# Refining a minibinder against NADH-quinone oxidoreductase subunit E

The target is bacterial NADH-quinone oxidoreductase subunit E: MAVEFSPEARQKFEKIVARYPKKDGAMLPVLYLAQREFGYLSTEAIEYVAKIMELPAARVYGVVTFYTMLNMKPIGRHHIQVCRTLPCALVGAERIAASIKKKLGIGTGETTADGRFTLSEVECLASCGSGPMMQVNDDYYEDLTEEKVDKILERLK

The starting binder has 63 residues: GDDAFSDEEIDRFERRIFRKVARQFRRNPRRRSPEETEEIFEQLEEFVESSGAQDEFDEAFFN

Computed backbone of the complex, before any changes:
């Protein structure tokens, strides 16, 4: 199955690249565009981006694997990342993760059948004392309770 | 169309990317070896220079 930009995505790609005198500067924006257009950066998507940017595929893979905003695995429209470090576990992070799994019917690393949600567990880097936290795509939620999680998930269609 | 991405929309797109990158670097206090990440920093520097965020990047990542 061929992976390629739609005509609309191709126009966005060309406008992005035109702003950067060197291709290396455009790699992040182009890869983020590709991720939004394809859902995730499969091997085929990465090689396609390398082809249209005329860059070695190894350079593109290096960028994709370094930045946590870029995903090489299928993800749902709402990517939920729950903190799992020991300090977060001590304030209830495991209960929050369990609530999400039960409500969505999926485990860690899985995507709901309707394609809406993907759940991941990640290390907490910043706020061990701020209570349980999660990230949904670009939005951060702290001091989570099961009730807050329910309300957040009900809003995400 | 020709207005699929206005300059203003591209600016917002670039700022969103910058914020995600900044969060990643703040969340990981250990720095990778320069030899292991040299190509990454070259790529990032070009992105920051062309997007107009160089001063913000220097403050966030090197101070």
């Amino acid at each position: 199955m061929a992976v390629e930009f739609s005509p609309e995505a191709r126009q966005k790609f060309e406008k992005i690249v035109a702003r950067y005198p060197k291709k290396d500067g455009a790699m992040l924006p182009v890869l983020y565009l590709a991720q939004r257009e394809f859902g995730y950066l499969s091997t085929e998507a990465i090689e396609y981006v390398a082809k249209i940017m005329e860059l070695p595929a190894a350079r593109v893979y290096g960028v994709v694997t370094f930045y946590t905003m870029l995903n090489m695995k299928p993800i749902g429209r709402h990517h939920i990342q729950v903190c799992r470090t020991l300090p977060c576990a001590l304030v209830g992070a495991e209960r929050i993760a369990a609530s999400i799994k039960k409500k969505l019917g999926i485990g860690t690393g899985e995507t709901t059948a309707d394609g809406r949600f993907t759940l991941s567990e990640v290390e907490c880097l910043a706020s061990c004392g701020s209570g349980p936290m999660m990230q949904v795509n670009d939005d951060y939620y702290e001091d989570l309770t099961e009730e807050k999680v329910d309300k957040i998930l009900e809003r995400l269609k | 169309g020709d207005d699929a991405f206005s300059d203003e929309e591209i600016d917002r797109f670039e700022r969103r990317i910058f914020r995600k990158v900044a969060r990643q670097f703040r969340r990981n206090p250990r720095r990778r070896s320069p030899e292991e990440t040299e190509e990454i920093f070259e790529q990032l520097e070009e992105f920051v220079e062309s997007s107009g965020a160089q001063d913000e990047f220097d403050e966030a990542f090197f101070n």

The binder lays two helices across a mostly helical site. At one end, its acidic side chains meet target Arg19. In the middle, nonpolar side chains cover target Leu28, Pro29 and Tyr32. Farther along, it reaches target Phe66 through Met69, as well as Asp138 and Tyr140. All structures and binding changes here come from computation, not from laboratory measurement. Each mutant is built on the best design so far, called the current lead, and compared with it.

1. Taken on its own, Gln24→Glu appears to disfavor binding in the model. Binder Gln24 hydrogen-bonds to the backbone of target Phe66 and Thr68, and to the Thr68 side chain. Glutamate keeps only the side-chain bond, probably because it lacks the amide hydrogens that backbone carbonyls accept. Binder Arg16 also loses its salt bridge to target Asp138. The swap is dropped.

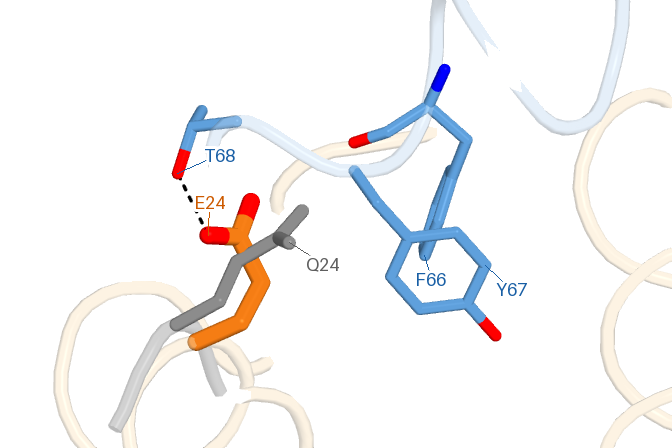
Gln24→Glu beside target Phe66, Tyr67 and Thr68, with the old side chain gray, the new one orange and target residues blue. In every panel, a dashed line is a polar contact in that particular model; the text goes by what most predictions agree on, which may be fewer bonds.

2. The next mutant, Phe13→Tyr/Pro29→Ser, is predicted to bind more tightly than the current lead. Binder Tyr13 keeps a ring against target Pro29 and Tyr32 and adds hydrogen bonds to the backbone of target Pro29 and Leu33. Binder Ser29 grazes target Phe66, where the proline had no lasting contact. The tyrosine hydroxyl is a plausible contributor, but the two effects cannot be separated. Both swaps are carried forward.

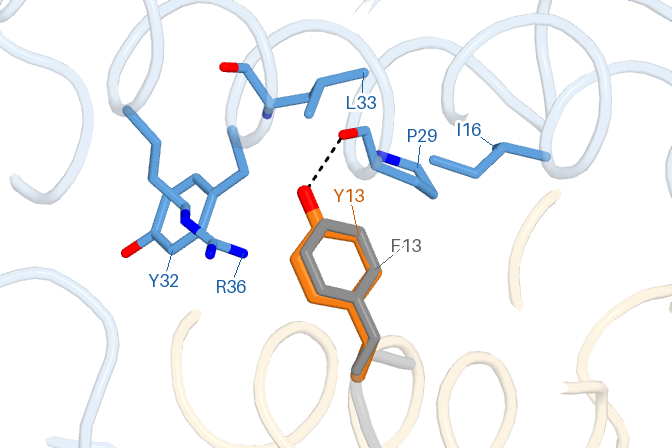
Phe13→Tyr among target Pro29, Tyr32, Leu33 and Arg36.

3. With Phe5→Asn/Arg19→Tyr introduced, the binder's predicted affinity falls sharply. Binder Phe5 rests on target Lys12, Lys15 and Ile16, a footing that the small, polar asparagine gives up. Binder Asp7 also loses its salt bridge to target Arg19. The binder's own position 19 has no stable target contact before or after, yet either swap could contribute. Neither is kept.

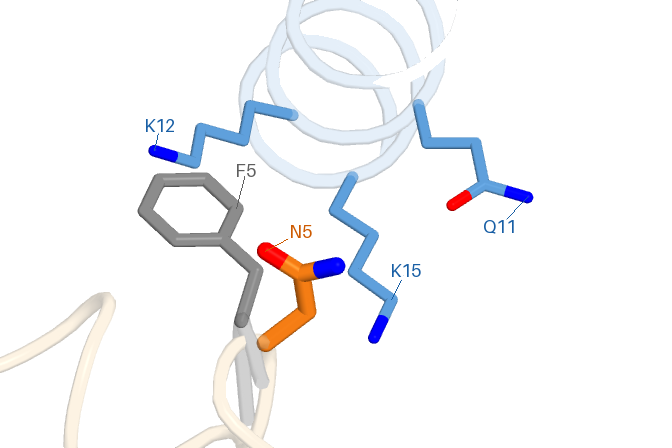
Phe5→Asn near target Gln11, Lys12 and Lys15.

4. Were the binder to take on Glu14→Tyr/Glu46→Lys, the expected result would be a large loss of binding. Binder Glu14 forms a salt bridge with target Arg19 and a hydrogen bond with target Tyr20, while binder Glu46 brushes the loop around target Lys22. The mutant cannot be placed reliably, so its contacts are unknown. Removing acids and adding a lysine near these basic residues may spoil the charge match. The current lead stays.

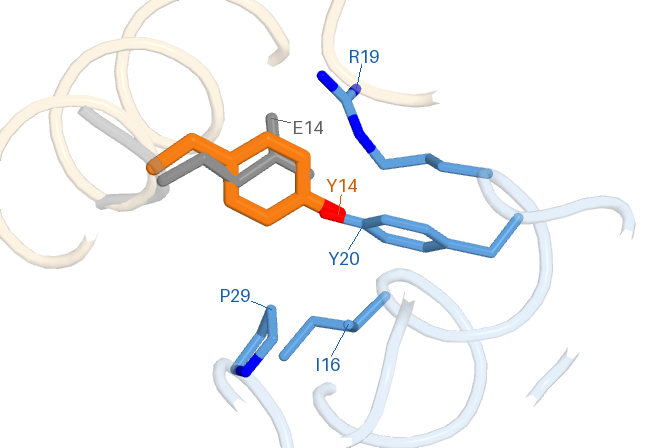
Glu14→Tyr, overlaid on the current lead's pose, with target Ile16, Arg19, Tyr20 and Pro29.

5. For binding to the target, Tyr13→Glu is predicted to be detrimental. Glutamate gains a salt bridge to target Arg36 but gives up the tyrosine's hydrogen bonds to the target backbone and its packing against target Pro29 and Tyr32. An ion pair seems a poor exchange for a ring covering this surface. Binder Tyr13 is retained.

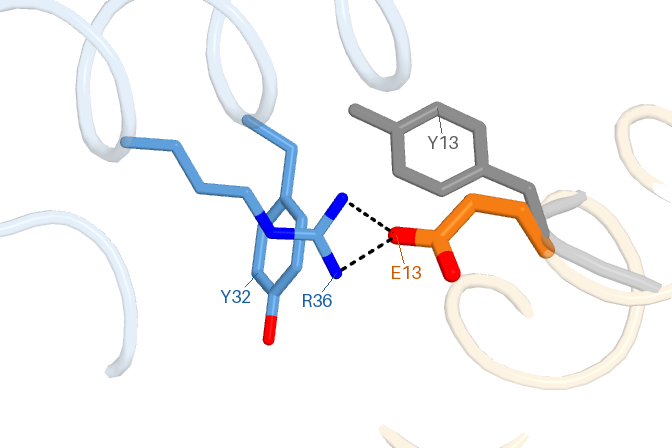
Tyr13→Glu beside target Tyr32 and Arg36.

6. The Tyr13→Lys/Glu14→Met mutant is predicted to bind the target far worse. No dependable arrangement of the complex emerges, so only the losses can be described: the ring against target Pro29 and Tyr32, and the acid facing target Arg19 and Tyr20. The new lysine might also be repelled by target Arg36. Both swaps are discarded.

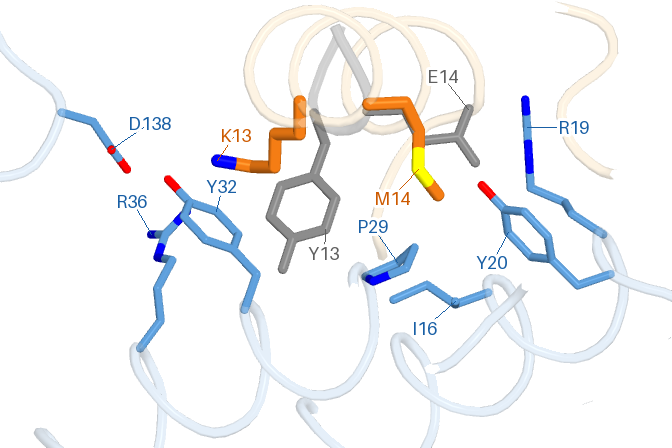
Tyr13→Lys/Glu14→Met with target Arg19, Tyr20, Pro29, Tyr32 and Arg36.

7. By itself, Asp7→Glu appears binding-neutral in the model. Either acid forms a salt bridge with target Arg19, whose flexible side chain can presumably accommodate the extra methylene. The current lead keeps Asp7.

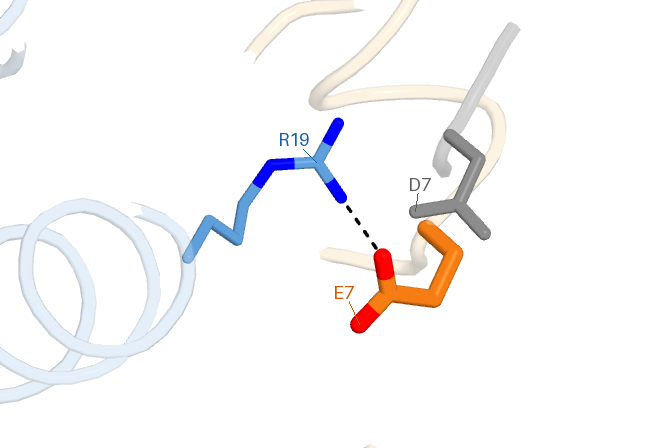
Asp7→Glu beside target Arg19.

8. Next comes Gln24→His/Phe25→Tyr, with computed binding probably looser than the current lead's. Binder His24 hydrogen-bonds to target Phe66 and Thr68 but lacks the glutamine's contact with target Met69. Binder Tyr25 stays against target Phe66 and adds a hydrogen bond to target Tyr67. Meanwhile, binder Lys20 and Asn28 lose their hydrogen bonds to target Tyr32 and Phe66, respectively. The new bonds may not repay the disturbance to the existing network, and the pair is dropped.

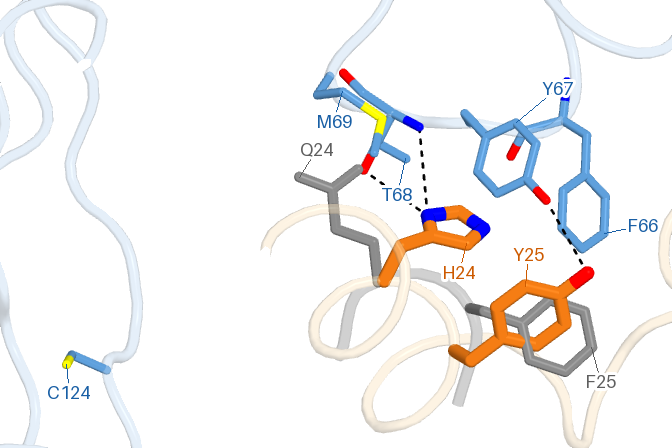
Gln24→His/Phe25→Tyr along target Phe66, Tyr67, Thr68 and Met69.

9. With Lys20→Asn/Asn28→Gln introduced, predicted affinity holds about steady. Binder position 20 trades a salt bridge to target Asp138 and contacts with target Tyr32 and Met69 for hydrogen bonds to target Gln135 and Asp138. Binder Gln28 still lies against target Phe66 but no longer bonds to its backbone. Gains and losses may cancel, and neither swap is adopted.

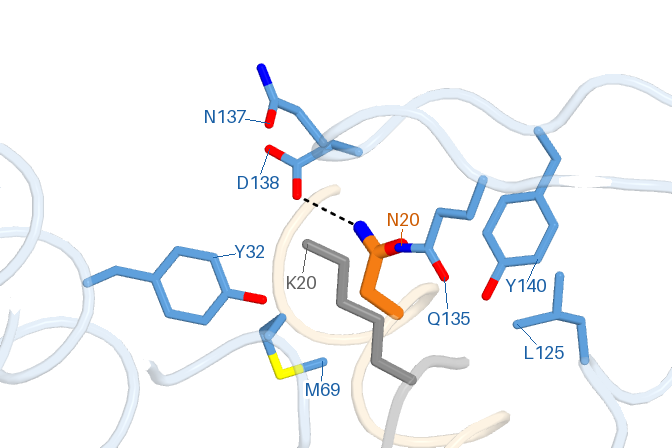
Lys20→Asn among target Tyr32, Met69, Gln135, Asp138 and Tyr140.

10. Were the binder to take on Arg19→Ile, the predicted result would be a loss of binding. Neither side chain stays in touch with the target, so the contacts do not explain this outcome. The binder keeps its arginine.

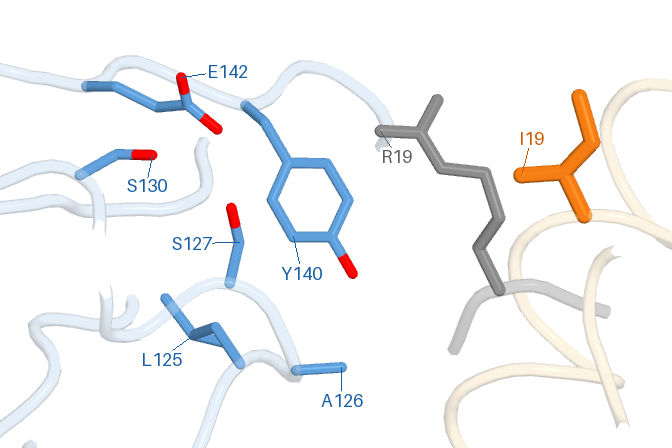
Arg19→Ile with target Leu125, Ser127, Tyr140 and Glu142.

11. For binding to the target, Ile10→Ser/Gln43→Arg is computed to be strongly detrimental. In the current lead, binder Ile10 leans on target Arg19, and binder Gln43 on target Val63. The mutant's placement is too uncertain to yield contacts. Serine offers less nonpolar surface, and arginine brings bulk and charge to a partly hydrophobic patch, so either could be responsible. Neither is kept.

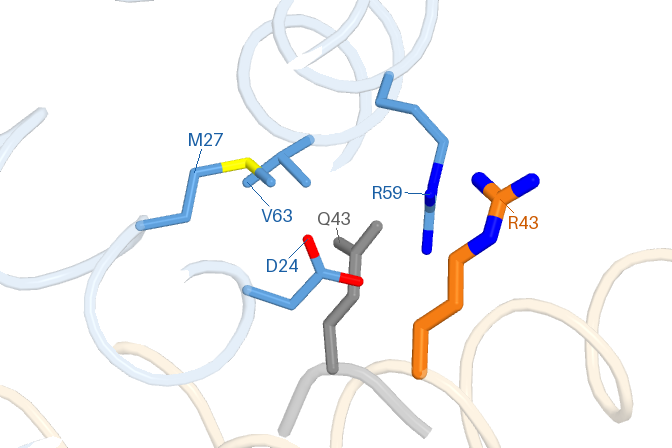
Gln43→Arg, overlaid on the current lead's pose, with target Asp24, Met27, Arg59 and Val63.

12. The Ile10→Leu mutant is predicted to bind the target better. Where isoleucine meets only target Arg19, leucine also reaches target Lys15 and Ile16. Binder Asp7 gains a salt bridge to target Lys15, although binder Lys20 loses its hydrogen bond to target Tyr32. Leucine is the same size but branches farther from the backbone, which seems to fit the target helix more closely. This mutant becomes the current lead.

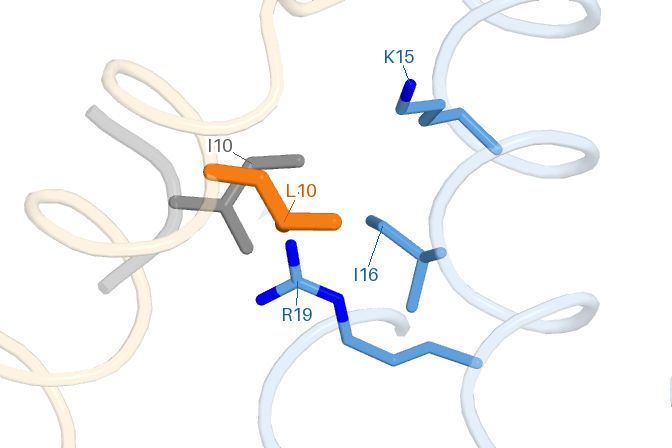
Ile10→Leu beside target Lys15, Ile16 and Arg19.

13. Taken alone, Asn28→Leu appears to disfavor modelled binding. Leucine still touches target Phe66, but its side chain cannot make the asparagine's hydrogen bond to that residue's backbone. Binder Gln24 also loses hold of target Met69. Mutant 9 lost the same Phe66 bond at no net cost, albeit alongside another swap, so the penalty may reflect wider disruption of this polar cluster. Binder Asn28 stays.

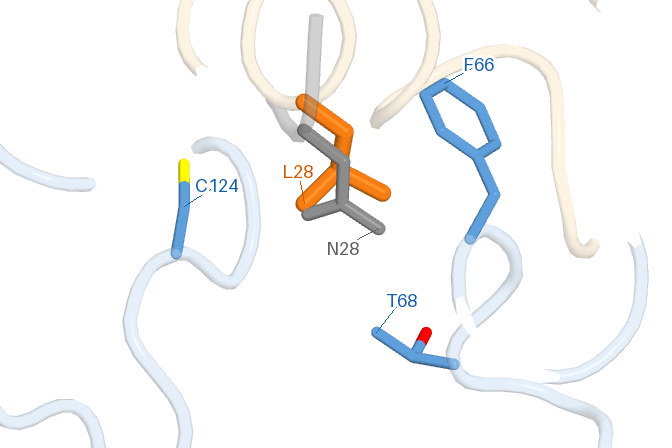
Asn28→Leu near target Phe66, Thr68 and Cys124.

14. Turning to Ile40→His, predicted binding is probably indistinguishable from the current lead's. Binder Ile40 sits against target Val63, Phe66 and Tyr67, while histidine meets only Phe66. This suggests some tolerance at the position, but the swap is not carried forward.

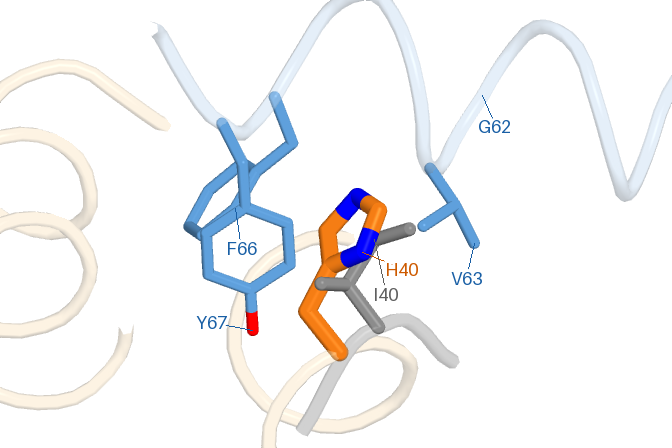
Ile40→His with target Gly62, Val63, Phe66 and Tyr67.

15. With Glu46→Leu/Ser50→Gly introduced, the binder's predicted affinity rises. Binder Glu46 gives up a salt bridge with target Lys22, and binder Ser50 its packing against target Tyr20. Their replacements only skim the target between Arg19 and Gly25. The contacts do not account for the gain, and neither swap can be credited alone. Both enter the current lead.

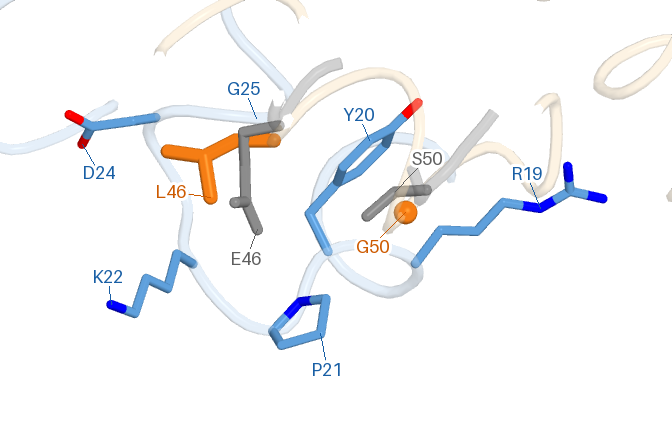
Glu46→Leu/Ser50→Gly along target Arg19, Tyr20, Pro21, Lys22, Asp24 and Gly25.

16. Were the binder to take on Lys20→Gln/Phe47→Met, the expected result would be a large loss of binding. Binder Gln20 hydrogen-bonds to target Gln135, Tyr140 and the Asp138 backbone, but lacks the lysine's salt bridge and its contacts with target Tyr32 and Met69. Binder Met47 touches target Gly25 and Leu28, losing the ring's packing against target Tyr20 and Pro29. Since mutant 9 tolerated an amide at position 20, the missing ring is the likelier cause, though it is never tested alone. The pair is dropped.

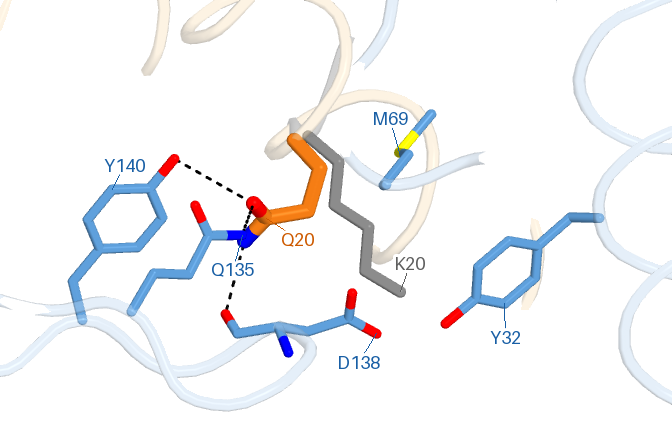
Lys20→Gln among target Tyr32, Met69, Gln135, Asp138 and Tyr140.

The best design overall carries Ile10→Leu/Phe13→Tyr/Pro29→Ser/Glu46→Leu/Ser50→Gly. It has a confidently modelled interface and is predicted to bind far better than the starting binder.

Its sequence is: GDDAFSDEELDRYERRIFRKVARQFRRNSRRRSPEETEEIFEQLELFVEGSGAQDEFDEAFFN

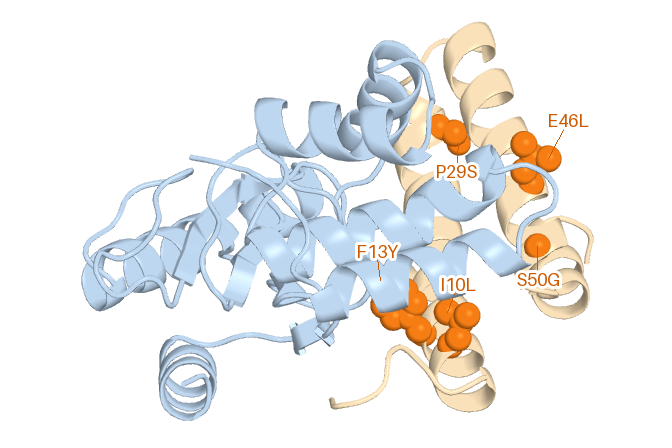
The whole final complex, with the target pale blue, the binder pale orange and side chains that differ from the start as orange spheres.

Along target Lys12 through Tyr20, the predictions favor nonpolar packing flanked by acids. The binder supplies a ring at position 5, leucine at 10, either acid at 7, and Glu14 facing target Arg19 and Tyr20. Around target Pro29, they favor aromatic binder residues, with tyrosine at 13 and probably phenylalanine at 47. Along target Phe66 through Met69, they favor amides that can bond to the backbone, as binder Gln24 and Asn28 do. Binder position 40 appears more forgiving, and Leu46 with Gly50 is favored as a pair. The evidence for binder positions 5, 14 and 47 comes only from double swaps.

The predictions argue against replacing the binder's interface rings with polar side chains, giving up Glu14, or putting an acid at position 24 or leucine at 28. They also favor keeping binder Arg19 over isoleucine, so a residue without a lasting target contact is not necessarily free to change.